# Fitting a helical minibinder to a Tat signal domain protein

A protein surface that mixes aromatic rings with arginines poses a double problem: a binder has to cover the greasy parts without leaving charged groups buried and unpaired. The site here, on a twin-arginine translocation (Tat) pathway signal sequence domain-containing protein from Halobacteria, was such a surface, built from strands and their neighbouring loops.

Target sequence: MSLPTRRRFLQAGFLTASVGSSGCLGLFESYPQTGLLLVNWGGEQPRTVVVRVTDTDDETLYHDTLTVPADGRLERENIVDTGPINVSAYVEGNPEFPFDRFFDFAGCRAARPVITVRNGVVTRIGKQDTCRPDEEPHD

Starting binder, 94 residues: MEEIKKYAKKNLEEVKELFPEQKELQEEYEKFQKELIAIALSSKELITKKQLDEAWNKVYEKLKEKYSEEQLDELYGEGKLFLFFLVKWQKENQ

Here is the predicted structure of the unmutated complex.
């Protein structure tokens, strides 16, 4: 029974690479030094958040346990410099309430996931990024 | 029971503040709340994130063509707060 084939992945079909462009000095997709922002939105007490960032092979790129002040923020710089990534987070003591979000920051000059905590759970993982306006983001 | 109804009302009012005048979204969210409540009251085991996500998918499928992913992520966050309350209630009341 083949149920999960709703998304086709690329087959290695053609290798007819039309290398028409000669601007090939930048051979790799550029990823920013990706940061991280945690926000304890209206919280009456500090919250400790377990954050795990993985690549597409589920290999851990960053893992930390971070305490965000009551009604405050915590910033980290340069947690990863490759992608695409999956960000997973939960509040310590409540591991059954994780939140996960996928990001591909290819071509961005700056980027950071934004993890929002309300009460004792992660309610959102958003982002702040600076990408070229005339270039579409990579998935 | 009274605690659940009180919290559900508070949680729904926050959704209405986030999405004013969005009647269809508010109605679908209320149906979603009722589904979660029914699960929590009918089960001897704690309601799970998997059960949340199954109920949420029904809301998402109805709303995804009218609302952005960012809007739906924000709504889902309210759902997670409601789930957290329900689990806490179950732990205190069996």
């Amino acid at each position: 029974m083949s149920l999960p084939t709703r998304r086709r992945f690329l087959q290695a079909g053609f290798l007819t690479a039309s290398v028409g462009s000669s601007g090939c000095l930048g051979l790799f997709e550029s990823y920013p030094q990706t940061g991280l922002l945690l926000v304890n939105w209206g919280g009456e007490q500090p919250r400790t958040v377990v954050v795990r960032v993985t690549d597409t092979d589920d290999e851990t790129l960053y893992h930390d346990t971070l305490t965000v002040p009551a009604d405050g923020r915590l910033e980290r710089e340069n947690i990863v410099d490759t992608g695409p990534i999956n960000v997973s987070a939960y509040v310590e003591g409540n591991p059954e309430f994780p939140f996960d979000r996928f990001f591909d920051f290819a071509g961005c000059r700056a980027a950071r996931p934004v993890i929002t905590v309300r009460n004792g759970v992660v309610t959102r993982i958003g982002k702040q990024d600076t990408c070229r306006p005339d270039e579409e983001p990579h998935d | 029971m009274e605690e659940i109804k009180k919290y559900a009302k508070k949680n729904l009012e926050e959704v209405k503040e986030l999405f004013p005048e969005q009647k269809e979204l508010q109605e679908e969210y209320e149906k979603f709340q009722k589904e979660l409540i029914a699960i929590a009251l009918s089960s001897k085991e704690l309601i799970t994130k998997k059960q949340l996500d199954e109920a949420w998918n029904k809301v998402y499928e109805k709303l995804k063509e009218k609302y952005s992913e960012e809007q739906l992520d924000e709504l889902y966050g309210e759902g997670k707060l409601f789930l957290f309350f329900l689990v806490k209630w179950q732990k205190e009341n069996q």

The binder met the target mainly through its fourth helix. Each mutant was compared with the baseline, meaning the best design up to that point. All structures and effects were computed, and none was measured.

## 1. G to V at position 77

In the starting design, binder G77 only grazed target T123. The predicted outcome of valine here was a loss of affinity. The mutant could not be placed on the target with confidence, so its contacts were unknown. A branched side chain may have been too bulky where the helix passed close to the strand.

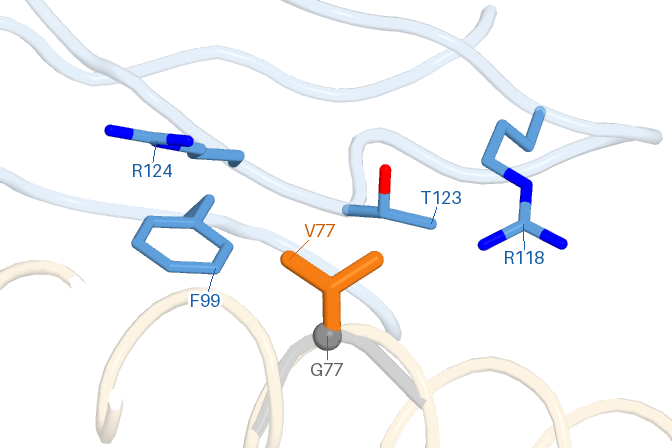
G to V at position 77, laid onto the earlier pose, with the old side chain gray, the new one orange and target F99, R118, T123 and R124 blue. The close-ups each come from a single predicted structure, whose polar contacts are dashed; only those that persist from model to model count as bonds in the text.

## 2. V to I at position 87

Binder V87 rested against target F97. Carrying isoleucine, the binder was predicted to interact more weakly than the baseline. Again no reliable pose emerged. The edit added only a methylene group, which might indicate a tight fit, but there were no contacts to confirm that.

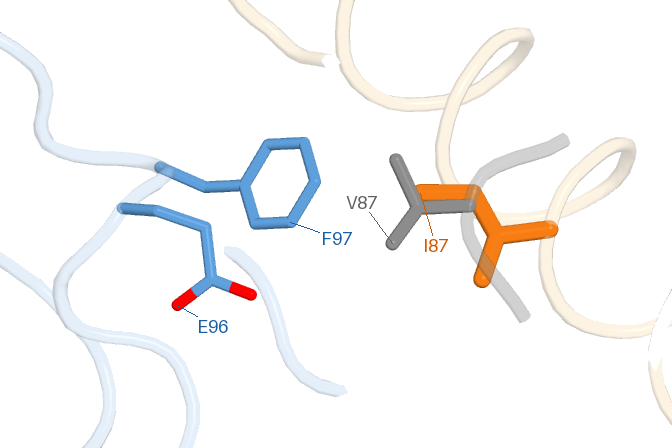
V to I at position 87, with target E96 and F97.

## 3. K to I at position 80

Binder K80 hydrogen-bonded to the backbone of target P98 and V122 and lay against F99. The isoleucine mutant was predicted to be a far stronger binder, and it became the baseline.

The pose shifted, I80 settled against target T123, and binder F84 lost its contact with target G120. Lysine pays heavily to shed its water, and its hydrogen bonds may not have repaid that cost in such hydrophobic surroundings.

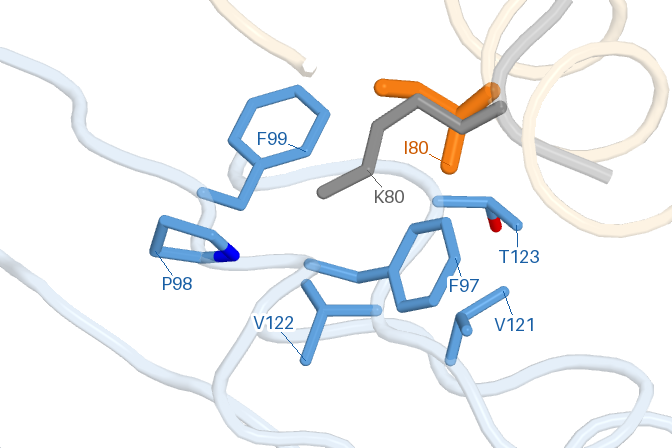
K to I at position 80, with target F97, P98, F99, V121, V122 and T123.

## 4. D to E at position 73

Binder D73 formed a salt bridge with target R101. Glutamate gave essentially no change in predicted affinity, and the baseline kept aspartate. In a shifted pose, the longer side chain reached both R101 and R124 of the target, so an extra salt bridge did not guarantee a gain.

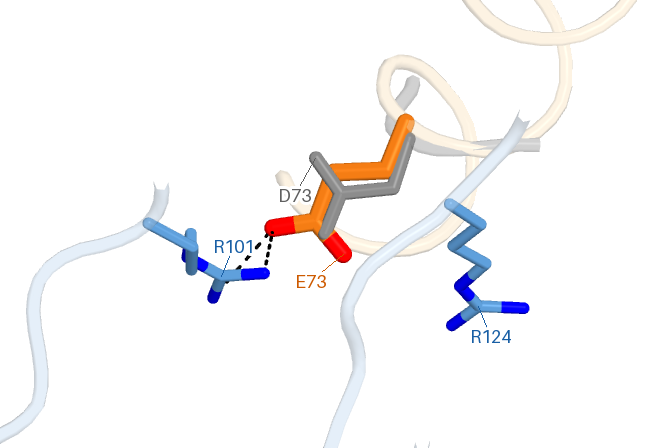
D to E at position 73, with target R101 and R124.

## 5. G to R at position 77

Binder G77 still made only glancing contact with target T123. With arginine there, the modelled interaction was far weaker than the baseline's, and the pose was too uncertain to interpret. As with valine, crowding was plausible, perhaps compounded by a positive charge near target R118 and R124.

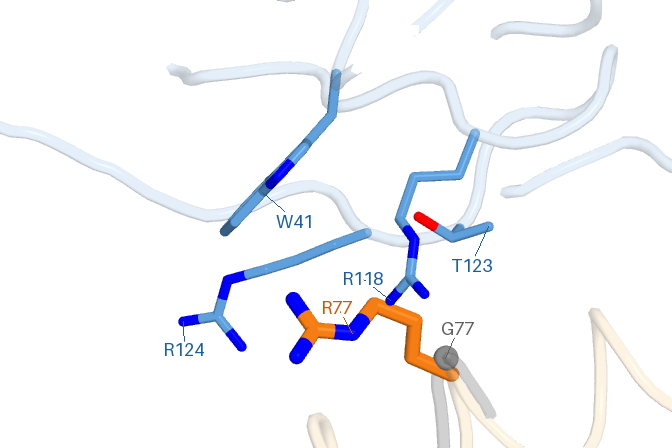
G to R at position 77, with target W41, R118, T123 and R124.

## 6. L to A at position 81

Binder L81 nestled against target R118, N119 and T123. The alanine mutant was expected to be a far weaker binder. The pose moved, and A81 merely brushed target N119, V121 and T123. A methyl group probably could not fill the space that leucine had occupied.

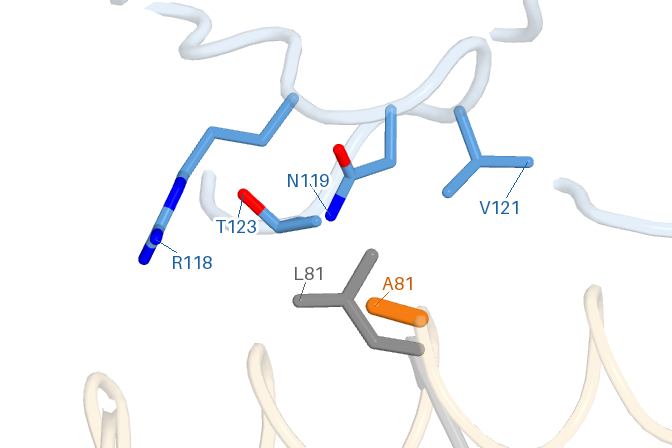
L to A at position 81, with target R118, N119, V121 and T123.

## 7. L to R at position 81

This edit put a long, charged side chain where binder L81 touched target R118, N119 and T123. The prediction was a large loss of affinity.

In a shifted pose, R81 still touched target R118 and T123, but its charge sat close to that of R118, and binder E14 lost its salt bridge to the same arginine. Repulsion probably outweighed the packing that remained.

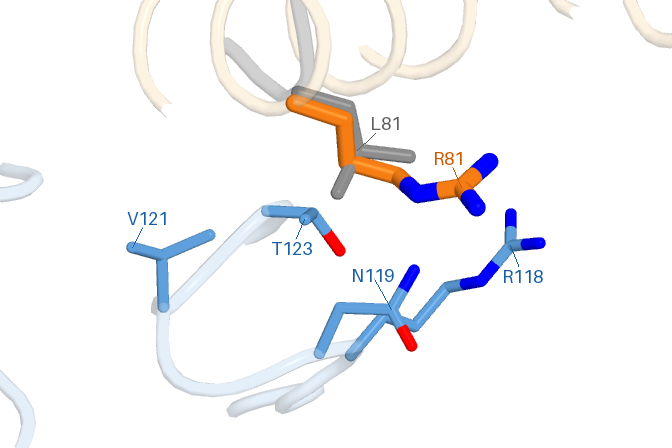
L to R at position 81, with target R118, N119, V121 and T123.

## 8. F to H at position 84

The ring of binder F84 contacted target N94, F97 and V121. Carrying histidine, the binder formed a weaker predicted interaction. The pose shifted, and H84 kept F97 and V121 but lost N94. The smaller, more polar ring was probably a poorer cover for this largely hydrophobic patch.

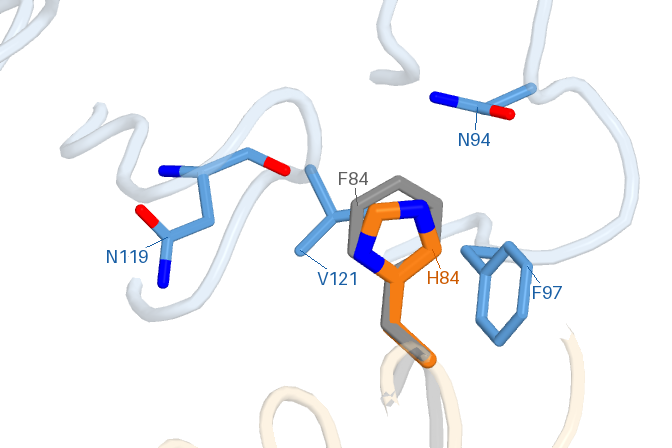
F to H at position 84, with the old binder laid onto the new pose and target N94, F97, N119 and V121 shown.

## 9. I to L at position 80

Binder I80 leaned on target T123. The leucine mutant was predicted to bind about as well as the baseline, and isoleucine stayed.

As the pose adjusted, L80 contacted target F99 instead, and binder F84 regained target G120. Together with the lysine comparison, this suggested that hydrophobic character mattered more here than exact branching.

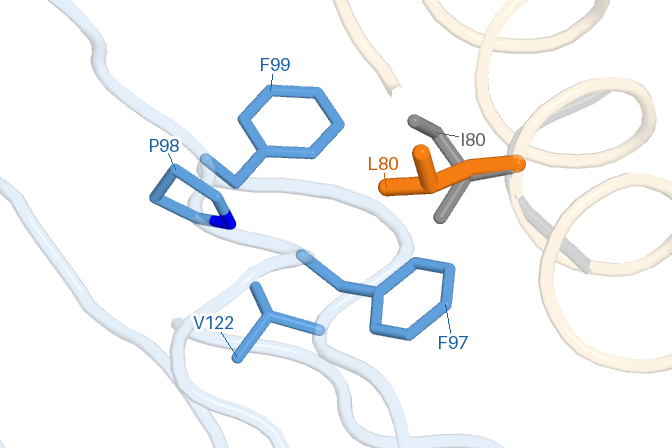
I to L at position 80, with the old binder laid onto the new pose and target F97, P98, F99 and V122 shown.

## 10. K to F at position 91

Binder K91 made a salt bridge with target E96. Phenylalanine brought a predicted loss of affinity. The pose shifted, and F91 found no stable partner on the target. Binder K49 gained a contact with target P98, but that apparently did not make up for the missing charge pair.

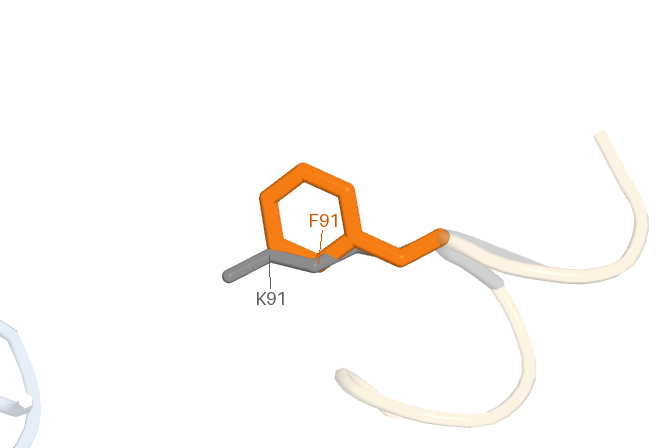
K to F at position 91, with the old binder laid onto the new pose and no target residue close enough to draw.

## 11. Y to E at position 76

Binder Y76 lay against the ring of target F99. With glutamate in its place, the modelled interaction was stronger, and this mutant became the baseline.

E76 still touched F99, while the pose shifted and binder K49 came against target P98. The contacts did not clearly explain the gain, since E76 made no salt bridge and the K49 contact had also appeared in the previous, weaker-predicted mutant. Added negative charge may have suited the arginine-rich site.

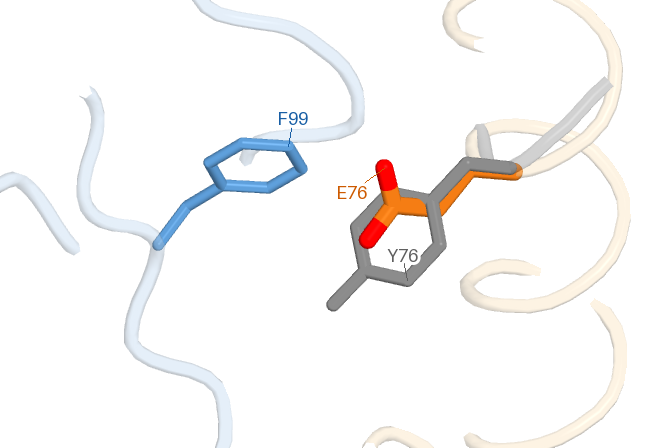
Y to E at position 76, with target F99.

## 12. E to D at position 78

Binder E78 paired with target R118. The aspartate mutant was predicted to be a far weaker binder. The salt bridge survived, so the contacts alone did not account for the drop. The pose did shift, and the shorter side chain may have held its partner only at the expense of the fit elsewhere.

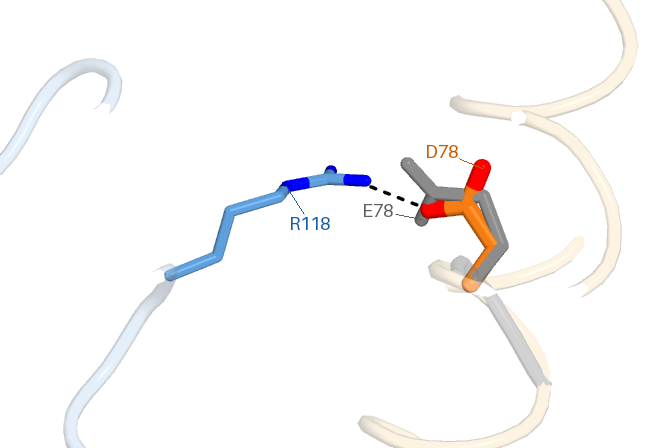
E to D at position 78, with the old binder laid onto the new pose and target R118 shown.

## 13. K to R at position 49

K49, on the binder's third helix, lay against target P98 and hydrogen-bonded to its backbone. The predicted result of arginine was a large loss of affinity.

R49 kept the hydrogen bond but not the packing, and binder I80 lost touch with target T123. The charge was unchanged, so the broad guanidinium group probably fitted less well than the slimmer lysine.

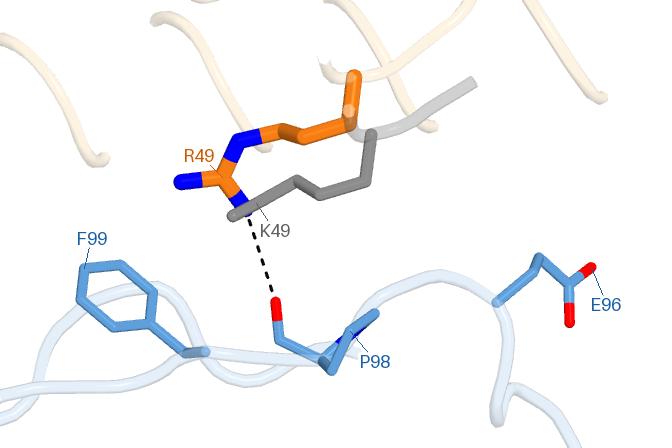
K to R at position 49, with target E96, P98 and F99.

## 14. L to F at position 81

Binder L81 remained in contact with target R118, N119 and T123. Carrying phenylalanine, the binder was expected to hold the target far more weakly.

F81 touched only N119, and binder K49 no longer packed against target P98. With a small, a charged and an aromatic replacement all faring badly, the position seemed to need leucine's size and shape as well as its hydrophobicity.

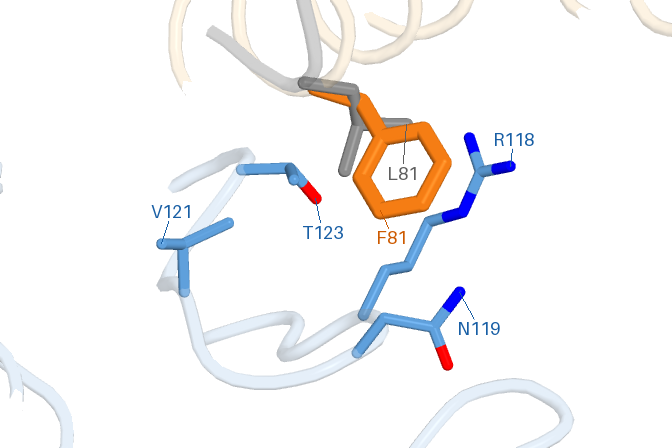
L to F at position 81, with target R118, N119, V121 and T123.

## 15. G to S at position 77

Binder G77, lacking a side chain, had only marginal contact with target T123. The serine mutant was predicted to be about as effective a binder as the baseline, which kept glycine.

S77 sat against T123 and hydrogen-bonded to its backbone. There seemed to be room for a small side chain, though not for valine or arginine, and the new bond may only have offset the cost of desolvating the hydroxyl.

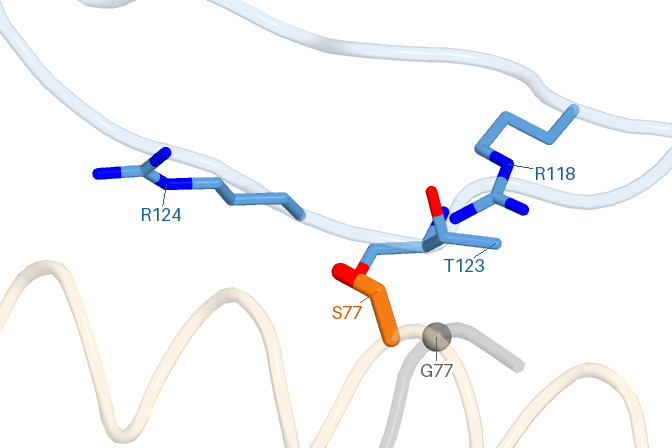
G to S at position 77, with target R118, T123 and R124.

## 16. D to E at position 73

In the baseline that now carried E76, binder D73 paired with target R101 and also lay against R124. Glutamate gave a predicted gain of affinity, and the edit was kept.

E73 formed salt bridges with both arginines while still resting against R124. The same edit had made both bridges in mutant 4 without benefit. The two backgrounds differed only at position 76, so that edit, perhaps through the pose it produced, probably let the longer reach pay off.

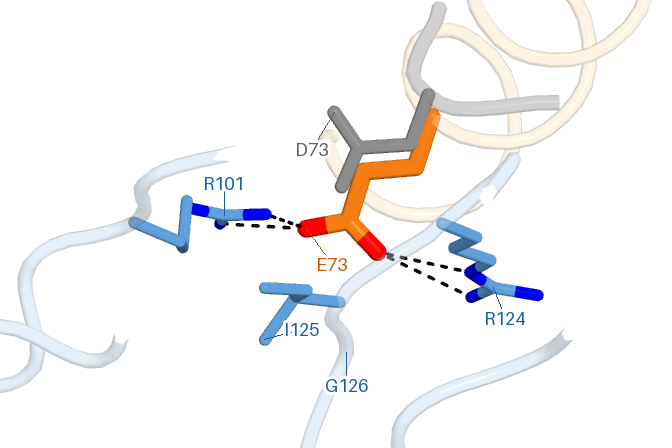
D to E at position 73, with target R101, R124, I125 and G126.

## The resulting design

The best design carried K to I at position 80, Y to E at position 76 and D to E at position 73. It was predicted to bind far better than the start, with a confidently modelled interface.

Final sequence: MEEIKKYAKKNLEEVKELFPEQKELQEEYEKFQKELIAIALSSKELITKKQLDEAWNKVYEKLKEKYSEEQLEELEGEGILFLFFLVKWQKENQ

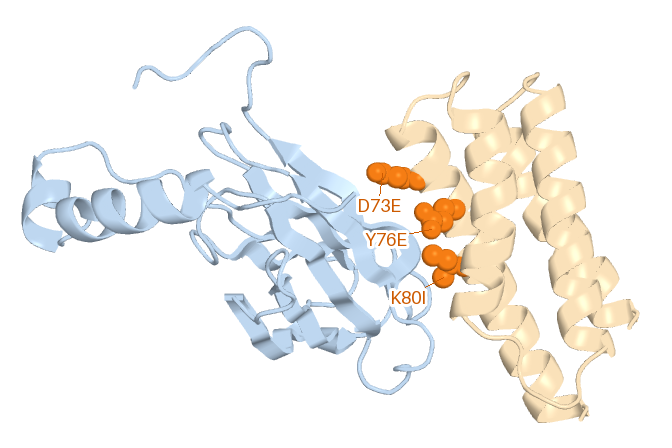
The whole final complex, with the target pale blue, the binder pale orange and the side chains that differ from the start as orange spheres.

## What this target wants from a binder

The predictions favored a hydrophobic centre along the binder's fourth helix. Position 80 suited isoleucine or leucine, near target F99 and T123. Position 81 needed leucine against target R118, N119 and T123, and position 84 preferred phenylalanine to histidine over target F97 and V121. Binder V87 and the untested L83 also covered F97. Position 77 did best when small, as glycine or serine.

Around that centre, the predictions favored complementary charges of the right length: binder E73 for target R101 and R124, E78 for R118, and K91 for E96. Binder E69, never varied, also paired with R101. Glutamate was preferred to tyrosine at binder position 76, and lysine to arginine at position 49, beside target P98.

They argued against lysine at binder position 80, bulk at 77, and new positive charge near target R118. They also warned against assuming that conservative edits are safe, since V to I at position 87, E to D at position 78 and K to R at position 49 all lowered predicted affinity.